Designing a minibinder against a Negativicutes histidine triad protein

The target is the histidine triad (Hit) protein from Negativicutes.

Target sequence: MCLTCKIISTEINPPGGIIYQDRRVILHHCLDINIPGYLILSPLRHTTQYQDLTGVELAVIHTTLQQAAAILQQLPGVEKIYICSLGEETTHFHFHVFPRYRWMLNEPDEAIRTDGKIDGAKLFSFMRVKHKISPAGMLSSTIFAAAEDLRNQICISDGGAE

Starting binder sequence: GVTLREGDFEVRVYPNQSEKYFFVNVEVFRNGERVIYDVHEVSKEYLEKHGSYTFEHMFWWGDEIYEVTVVVERVSENEVRLRASLRRLN

The predicted pose of the binder on its target:
């Protein structure tokens, strides 16, 4: 059973709990990276590729993405929202919704830059390593606070119901 | 910066900055390995107006609960003094 399916079945609890779930999607905080507001958005159905999503799934996913991004943009210090899907470590389709905070630009390591300029892909990879929670079982109040704030604000219309 | 110790944990608190903000880094180590890294920001405008900024940061290890309290005191436009404490709450 994949990691996302384990969260859906409540075998694993994401930090701060599930933020939003309906019949089509689940939204929760990233499990092992201590960046407040770094979210994972997945369809409930175990499918592996974006083009395999149904029209209803697409509608609910993108409504949820839009709301999550809007809420994350209001968090103090968030300047950009990175959205991507890679799927190399887990095959259940998902979007990363990554808040790029202004403090991240003060990282002196050139690994976040190409030709002296911020490179978003490199920054994303670098921050995931630098803020990895280790060992498993460590928890931080900032992640819980972010998850609760999103839960209280997210409002998905019943248009996602089928 | 400030280094604090309680139980198996060492917490390092240190600032860096941009043109308009101070960033306060809170790193938690256990047995020499960094286990949590958090960054808190406060604007230079806020510090000029209020003189200081205080925040609390909590972390958990099993049923053990720890609280870091940090006071960020303005020294100048480009300098702060940090005071911090670390305690186990239970």
């Amino acid at each position: 059973m994949c990691l996302t399916c384990k969260i859906i079945s409540t075998e694993i609890n994401p930090p701060g709990g599930i933020i939003y779930q309906d019949r089509r999607v689940i939204l929760h905080h990233c499990l092992d990276i201590n960046i407040p507001g770094y979210l994972i958005l997945s369809p409930l159905r175990h499918t592996t590729q974006y083009q395999d999503l149904t029209g209803v799934e697409l509608a609910v996913i993108h409504t949820t993405l839009q709301q999550a991004a809007a809420i994350l943009q209001q968090l103090p210090g968030v300047e950009k929202i990175y959205i991507c899907s890679l799927g190399e470590e887990t095959t259940h389709f998902h979007f990363h919704v990554f808040p790029r905070y202004r403090w991240m630009l003060n990282e002196p390591d050139e690994a976040i830059r190409t030709d002296g300029k911020i490179d978003g892909a490199k920054l994303f990879s670098f921050m995931r390593v630098k803020h990895k929670i280790s060992p498993a079982g460590m928890l931080s109040s900032t992640i819980f606070a972010a998850a609760e704030d999103l839960r209280n604000q997210i409002c998905i219309s019943d248009g996602g119901a089928e | 910066g400030v280094t604090l110790r309680e139980g198996d944990f060492e917490v390092r608190v240190y600032p860096n900055q941009s043109e308009k903000y101070f960033f306060v880094n809170v790193e938690v180590f256990r047995n020499g390995e960094r286990v949590i890294y958090d960054v808190h920001e406060v604007s230079k405008e806020y510090l000029e107006k209020h003189g200081s900024y205080t925040f609390e940061h909590m972390f958990w290890w099993g049923d053990e609960i720890y609280e870091v309290t940090v006071v960020v005191e303005r020294v100048s436009e480009n300098e702060v003094r940090l005071r911090a404490s670390l305690r186990r709450l239970n």

All structures and binding outcomes described here are computed predictions, not measurements.

1. The first variant applies p.Phe23Tyr to the starting design, whose Phe23 rests against the target's Arg102, Trp103 and Asn106. The swap is predicted to be neutral, and the starting design remains the incumbent, the best so far. Tyr23 keeps Trp103 and Asn106 but leaves Arg102, and binder Glu33 loses its hydrogen bond to target Ser134. Keeping the aromatic ring probably preserves enough of the fit against this helix.

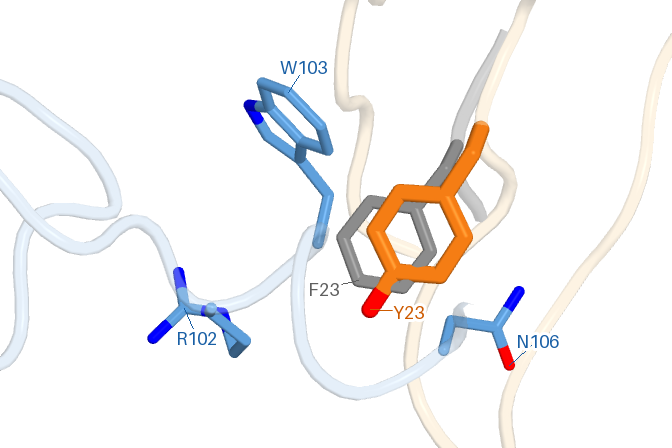
Close-up of p.Phe23Tyr, with the old side chain in gray, the new one in orange and target Arg102, Trp103 and Asn106 in blue. Here and below, any dashes link polar atoms that lie close in one sampled model; a bond that most other predictions lack is treated as absent in the text.

2. The swap p.Val39Ile enlarges a binder side chain that touches target Trp103. Predicted affinity is essentially unchanged, so valine stays. Ile39 meets the same tryptophan and gains no other partner, suggesting that either branched hydrophobic residue covers the ring adequately.

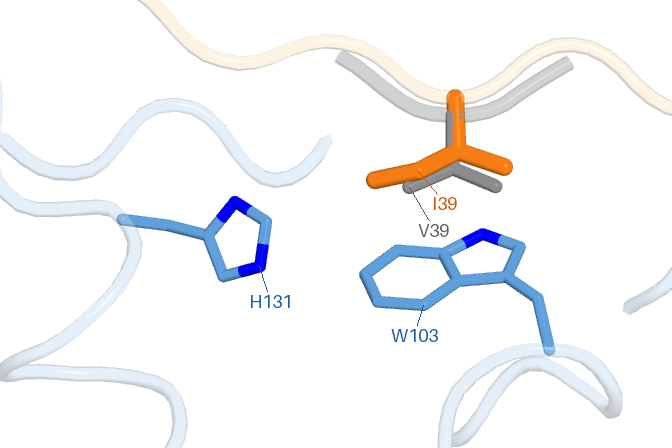
The p.Val39Ile swap beside target Trp103 and His131.

3. Next, p.Tyr37Gln/p.Trp60Arg replaces two binder aromatics. Tyr37 lies against target Lys130 and His131, with backbone hydrogen bonds to target Asn34 and His131. Trp60 covers target Leu139, Ser140 and Ser141 and pairs its backbone with Leu139. Predicted affinity decreases sharply, and the incumbent stands. The variant cannot be placed reliably on the target, so its contacts are unknown. Trading broad rings for flexible polar chains may remove the packing that supports the backbone bonds, though neither swap can be blamed individually.

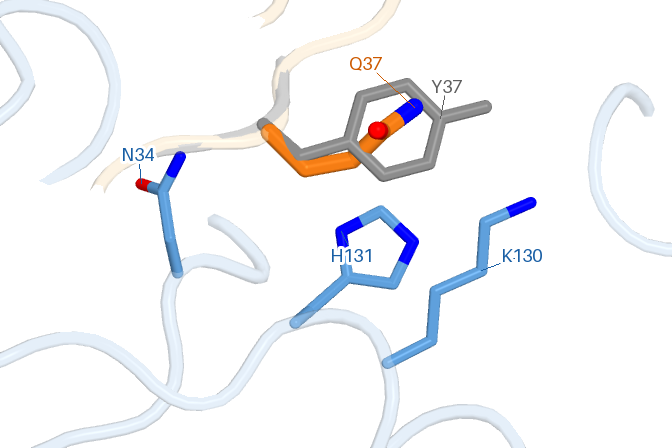
The p.Tyr37Gln swap with target Asn34, Lys130 and His131.

4. In p.Glu41Ala/p.Gly62Ala, the binder residues replaced are a glutamate that forms a salt bridge with target Arg102 and a loop glycine that grazes target Gly137. The pair is predicted to be strongly deleterious and is dropped. No dependable binding arrangement emerges. Alanine cannot pair with arginine's charge, which is a plausible cause, but the loop may also need glycine's backbone freedom.

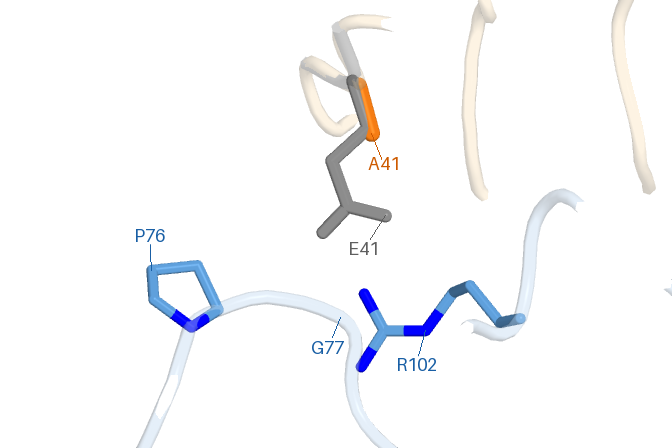
The p.Glu41Ala swap, overlaid on the earlier design's pose, with target Pro76, Gly77 and Arg102.

5. The swap p.Asp38Glu lengthens a binder acid that hydrogen-bonds to target Asn34, Ser140 and Thr142. Predicted affinity increases, and this variant becomes the incumbent. Glu38 keeps the bonds to Ser140 and Thr142 while giving up Asn34. Elsewhere, binder His57 now meets target Ser140, and binder Trp61 reaches target Gly137. The extra methylene may let the carboxylate hold the hydroxyl-bearing residues while the neighboring binder strand settles against the target.

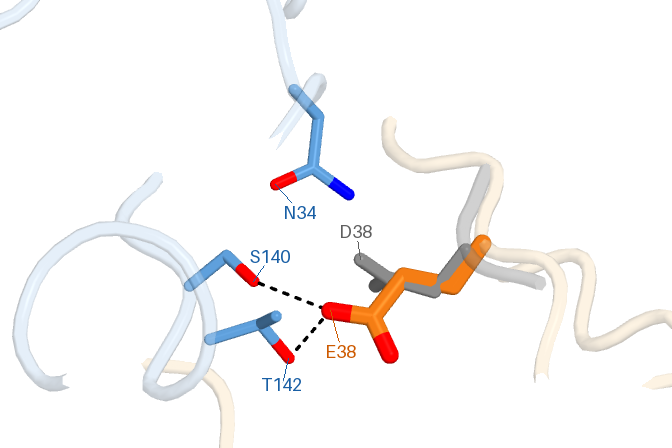
The p.Asp38Glu swap among target Asn34, Ser140 and Thr142.

6. With p.His57Ile, a hydrophobic residue replaces the binder histidine that leans on target Ser140. The predicted effect is neutral, and the swap is not kept. Ile57 only brushes target Ser140, Ser141 and Thr142. Binder Glu38 gains packing against target Asn34 and Thr142, while binder Trp61 loses target Gly137, so the gains and losses may cancel.

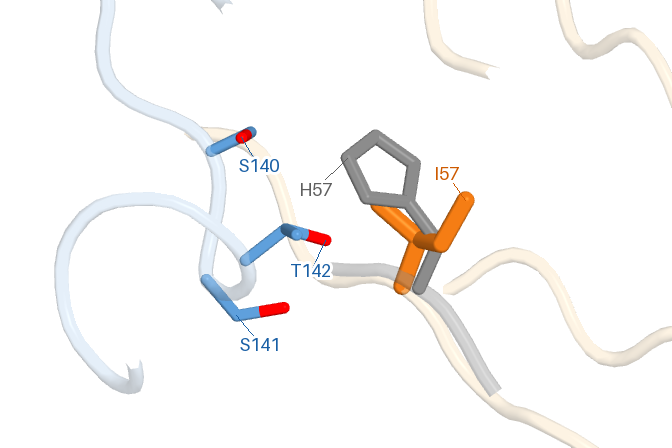
The p.His57Ile swap near target Ser140, Ser141 and Thr142.

7. The swap p.Tyr21Asp puts an acid in place of a binder tyrosine that both lies against target Arg102 and hydrogen-bonds to it. A large decrease in predicted affinity follows, leaving the incumbent in place. The modelled complex is too uncertain to give contacts. Although aspartate complements arginine's charge, it is much shorter than tyrosine and probably cannot replace the ring's reach or surface.

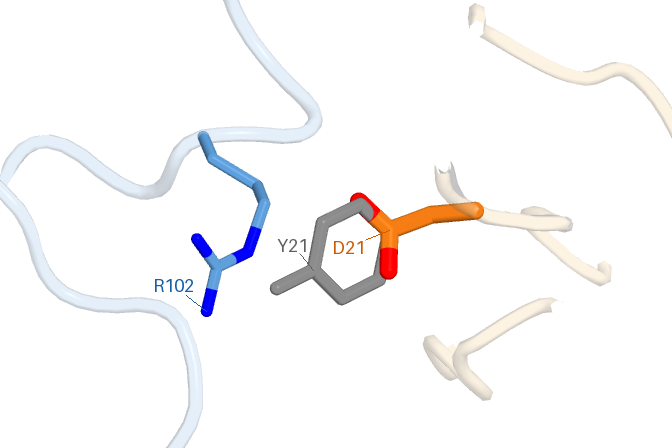
The p.Tyr21Asp swap, overlaid on the earlier design's pose, with target Arg102.

8. The variant p.Asn16Asp/p.Tyr53Lys changes binder Asn16, which hydrogen-bonds to target Asn106, and binder Tyr53, which has no consistent target contact. Together the swaps are predicted to be neutral, and the incumbent is retained. Asp16 keeps the bond, as an acceptor of similar shape might, and Lys53 finds no regular partner. Binder Glu38 gains packing with target Thr142, as does binder Phe59 with target Met138, while binder His57 leaves target Ser140.

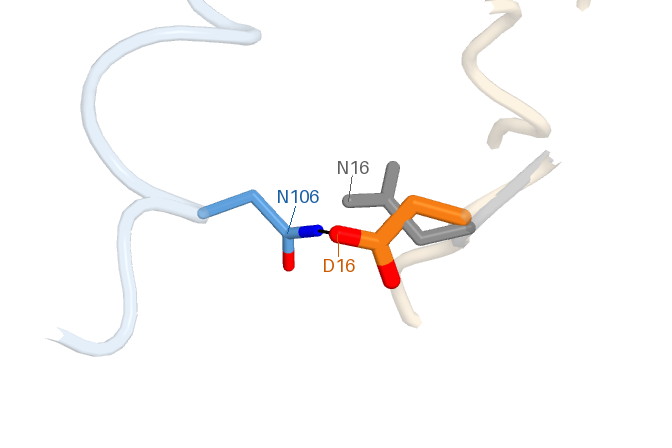
The p.Asn16Asp swap beside target Asn106.

9. In p.Phe23Gln/p.Arg74Tyr, the binder exchanges the ring that meets target Arg102, Trp103 and Asn106, along with an arginine that has no stable target partner. Predicted affinity decreases steeply, and both swaps are discarded. Gln23 touches Trp103 and hydrogen-bonds to Asn106, while Tyr74 makes no lasting contact. Binder Asn16 loses its bond to Asn106, and binder Val35 loses its backbone pairing with target Ser134 and its contact with target Pro135. Since tyrosine is tolerated at position 23, the missing ring is the likelier cause, but an effect from position 74 cannot be excluded.

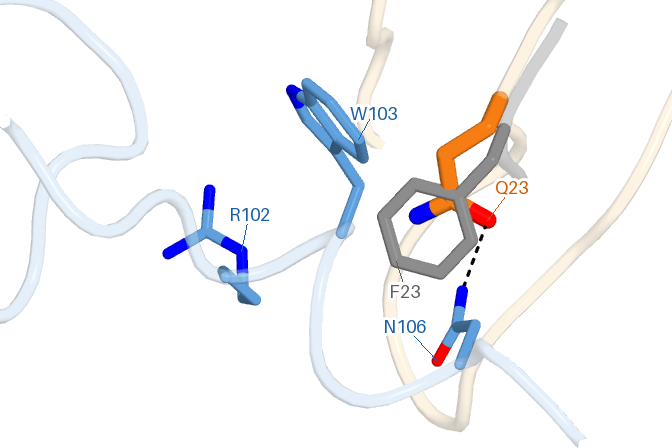
The p.Phe23Gln swap with target Arg102, Trp103 and Asn106.

10. The swap p.Ile36Lys introduces a charge where binder Ile36 sits against target Met138. It is predicted to be highly deleterious, and isoleucine stays. No trustworthy bound structure results. Lysine probably pays a price for shedding water beside the nonpolar methionine, and it is also less inclined than isoleucine to form a strand.

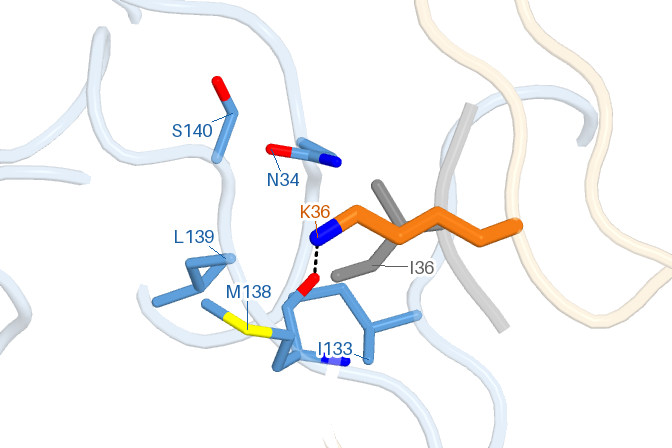
The p.Ile36Lys swap amid target Asn34, Ile133, Met138, Leu139 and Ser140.

11. The pair p.Tyr37His/p.Glu41Phe alters the binder tyrosine lying along target Lys130 and His131 and the glutamate bridged to target Arg102. Predicted affinity decreases greatly, so the incumbent holds. The variant's position on the target is uncertain. Histidine offers a smaller ring and phenylalanine cannot form a salt bridge, so either swap, or both, could be responsible.

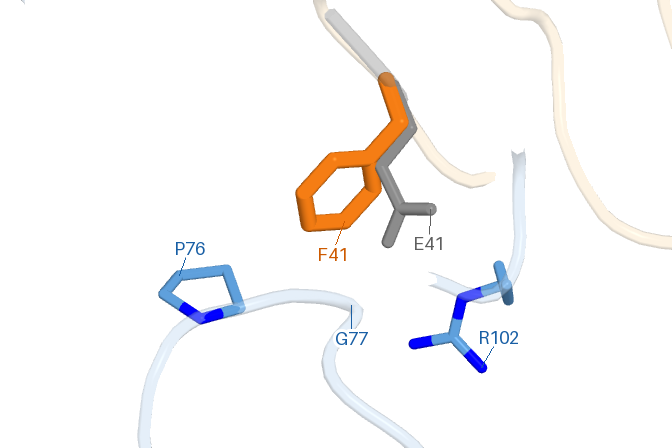
The p.Glu41Phe swap, overlaid on the earlier design's pose, with target Pro76, Gly77 and Arg102.

12. The variant p.Asn16Asp/p.His57Ile combines two earlier swaps, at the binder asparagine bonded to target Asn106 and the histidine touching target Ser140. The combination is predicted to be beneficial and becomes the incumbent, with Glu38 carried along. Asp16 holds Asn106, and Ile57 skims target Ser140, Ser141 and Thr142. The backbone pairing with target Ser134 passes from binder Val35, which no longer rests there, to binder Arg34. Binder Glu38 adds packing with Thr142, and binder Phe9 leaves target Met138. Each swap has appeared in a neutral variant, so the gain seems to depend on their combination, perhaps through a small shift in how the binder sits.

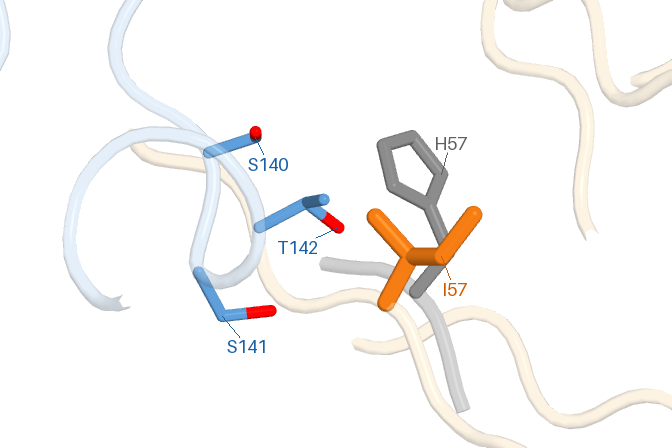
The p.His57Ile swap alongside target Ser140, Ser141 and Thr142.

13. In p.Val39Phe/p.Met58Lys, the swaps fall on binder Val39, which touches target Trp103, and binder Met58, whose backbone hydrogen-bonds to target Ser141. The result is a large decrease in predicted affinity, and neither is kept. Phe39 reaches target His131 as well as Trp103, and Lys58 preserves the backbone bonds, but binder Arg34 loses its pairing with target Ser134. These modest changes do not readily explain so large a drop. The ring's bulk or the new charge may be poorly accommodated.

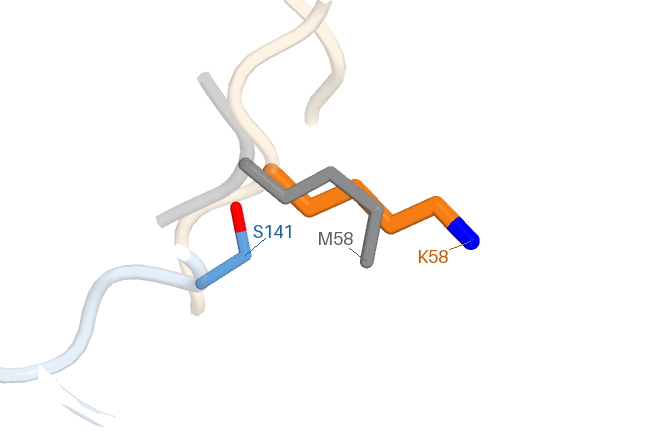
The p.Met58Lys swap next to target Ser141.

14. The swap p.Tyr53Lys now appears alone, at a binder position with no persistent target contact. Predicted affinity increases, and Lys53 joins Asp16, Glu38 and Ile57 in the incumbent. The lysine has no steady target partner either, although binder His40 now rests against target Thr142. The benefit is presumably indirect and dependent on the surrounding sequence, since the same swap belongs to a neutral pair in variant 8, where position 57 is still histidine.

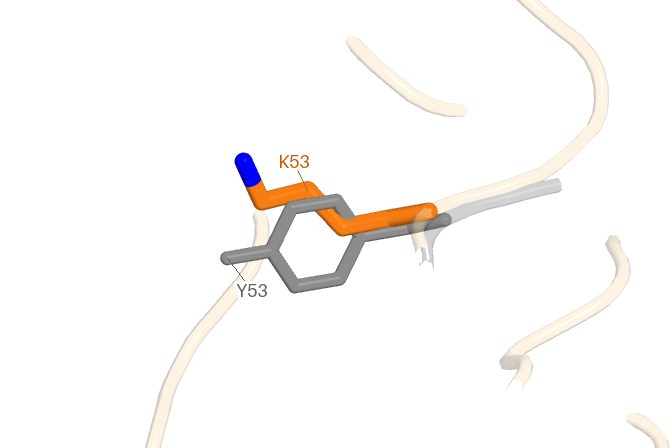
The p.Tyr53Lys swap, with no target residue near enough to be drawn.

15. The swap p.Glu38Asp restores the starting residue where binder Glu38 hydrogen-bonds to target Ser140 and Thr142 and lies against the latter. The reversal is predicted to be strongly deleterious, so glutamate stays. Asp38 bonds to both and to target Asn34, but neither it nor binder His40 packs against Thr142. The pairing with target Ser134 returns from binder Arg34 to Val35, and binder Phe9 regains target Met138. As in variant 5, the longer acid appears to allow a better seating of the binder, which matters more than an added hydrogen bond.

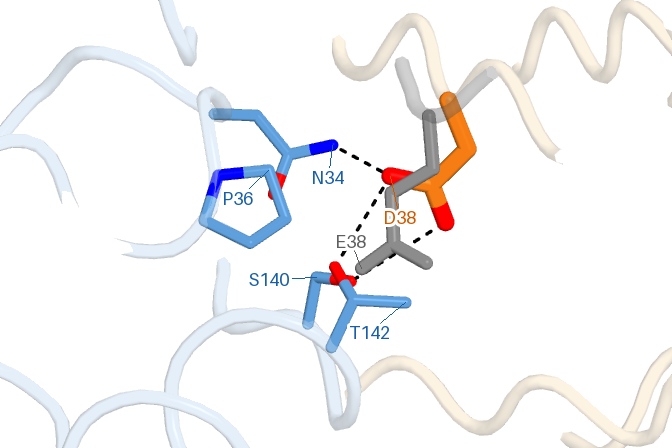
The p.Glu38Asp swap with target Asn34, Pro36, Ser140 and Thr142.

16. The swap p.Arg34Asn shortens a binder residue that hydrogen-bonds to the backbone of target Lys130 and pairs its own backbone with target Ser134. Predicted affinity decreases, and the incumbent keeps arginine. The new asparagine maintains the Ser134 pairing but loses the Lys130 bond, probably because it cannot span the distance.

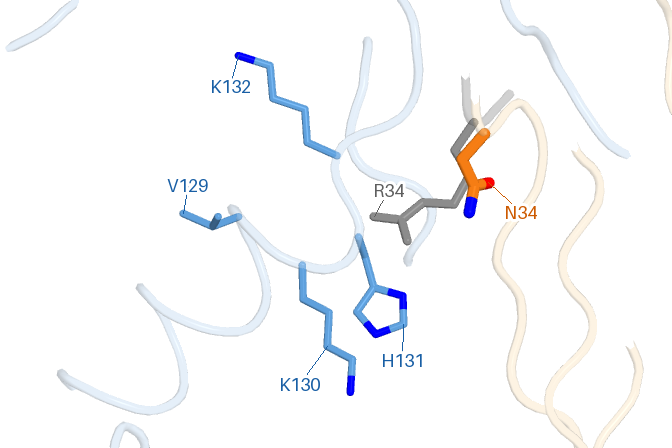
The binder's p.Arg34Asn swap near target Val129, Lys130, His131 and Lys132.

17. The variant p.Phe23Val/p.Trp60Tyr changes the binder ring on target Arg102, Trp103 and Asn106 and the one over target Leu139, Ser140 and Ser141. It is predicted to be severely deleterious and is set aside. Val23 touches only Trp103. Tyr60 keeps its backbone bond and contact with Leu139, but meets target Phe144 instead of the serines. Binder Asp16 and Gln17 lose their bonds to Asn106, and binder Tyr21 its bond to Arg102, although binder Glu41 gains contact with Trp103 and binder Phe59 with Ser140. A smaller residue at position 23 may loosen the hold on the helix, but its effect cannot be separated from that of Tyr60.

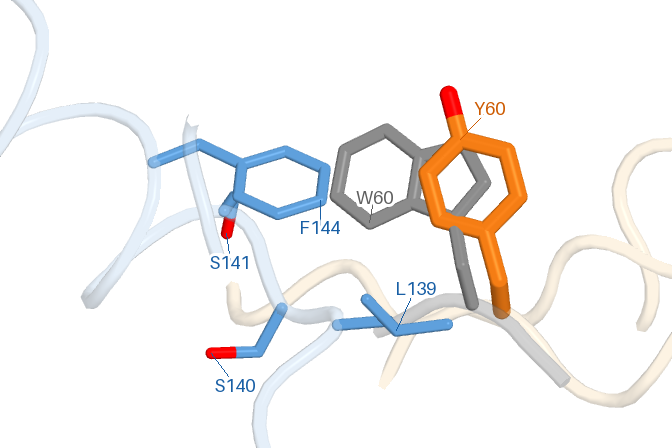
The p.Trp60Tyr swap with target Leu139, Ser140, Ser141 and Phe144.

The best design overall is variant 14, which carries p.Asn16Asp/p.Asp38Glu/p.Tyr53Lys/p.His57Ile. Its predicted affinity is far above that of the starting design, and its interface is modelled with confidence.

Final binder sequence: GVTLREGDFEVRVYPDQSEKYFFVNVEVFRNGERVIYEVHEVSKEYLEKHGSKTFEIMFWWGDEIYEVTVVVERVSENEVRLRASLRRLN

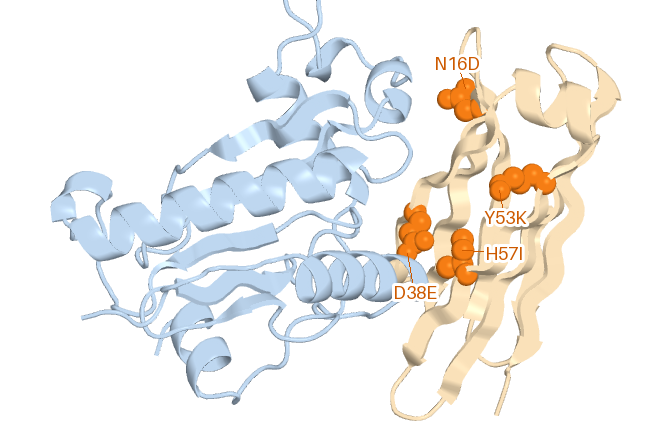
The whole final complex, with the target in pale blue, the binder in pale orange and the side chains that differ from the start as orange spheres.

The predictions favor a binder whose strands form backbone hydrogen bonds with target Ser134, Leu139 and Ser141, here through binder positions 34, 60 and 58. The clearest side-chain preferences in the binder come from single swaps: glutamate over aspartate at 38 for target Ser140 and Thr142, hydrophobic isoleucine at 36 for target Met138, tyrosine at 21 for target Arg102, and a long donor such as arginine at 34 for the backbone of target Lys130. Against target Trp103, phenylalanine or tyrosine serves at binder position 23, and valine or isoleucine at 39.

Paired swaps suggest, less firmly, keeping the binder's large aromatics Tyr37 and Trp60 and the salt bridge from Glu41 to target Arg102. Binder Asp16 and Ile57 are favored together, and Lys53 once both are present. The predictions argue against lysine at 36 and the shorter side chains tried at 21, 34 and 38. They also counsel caution over removing the ring at 23 or combining a bulky residue at 39 with a positive charge at 58.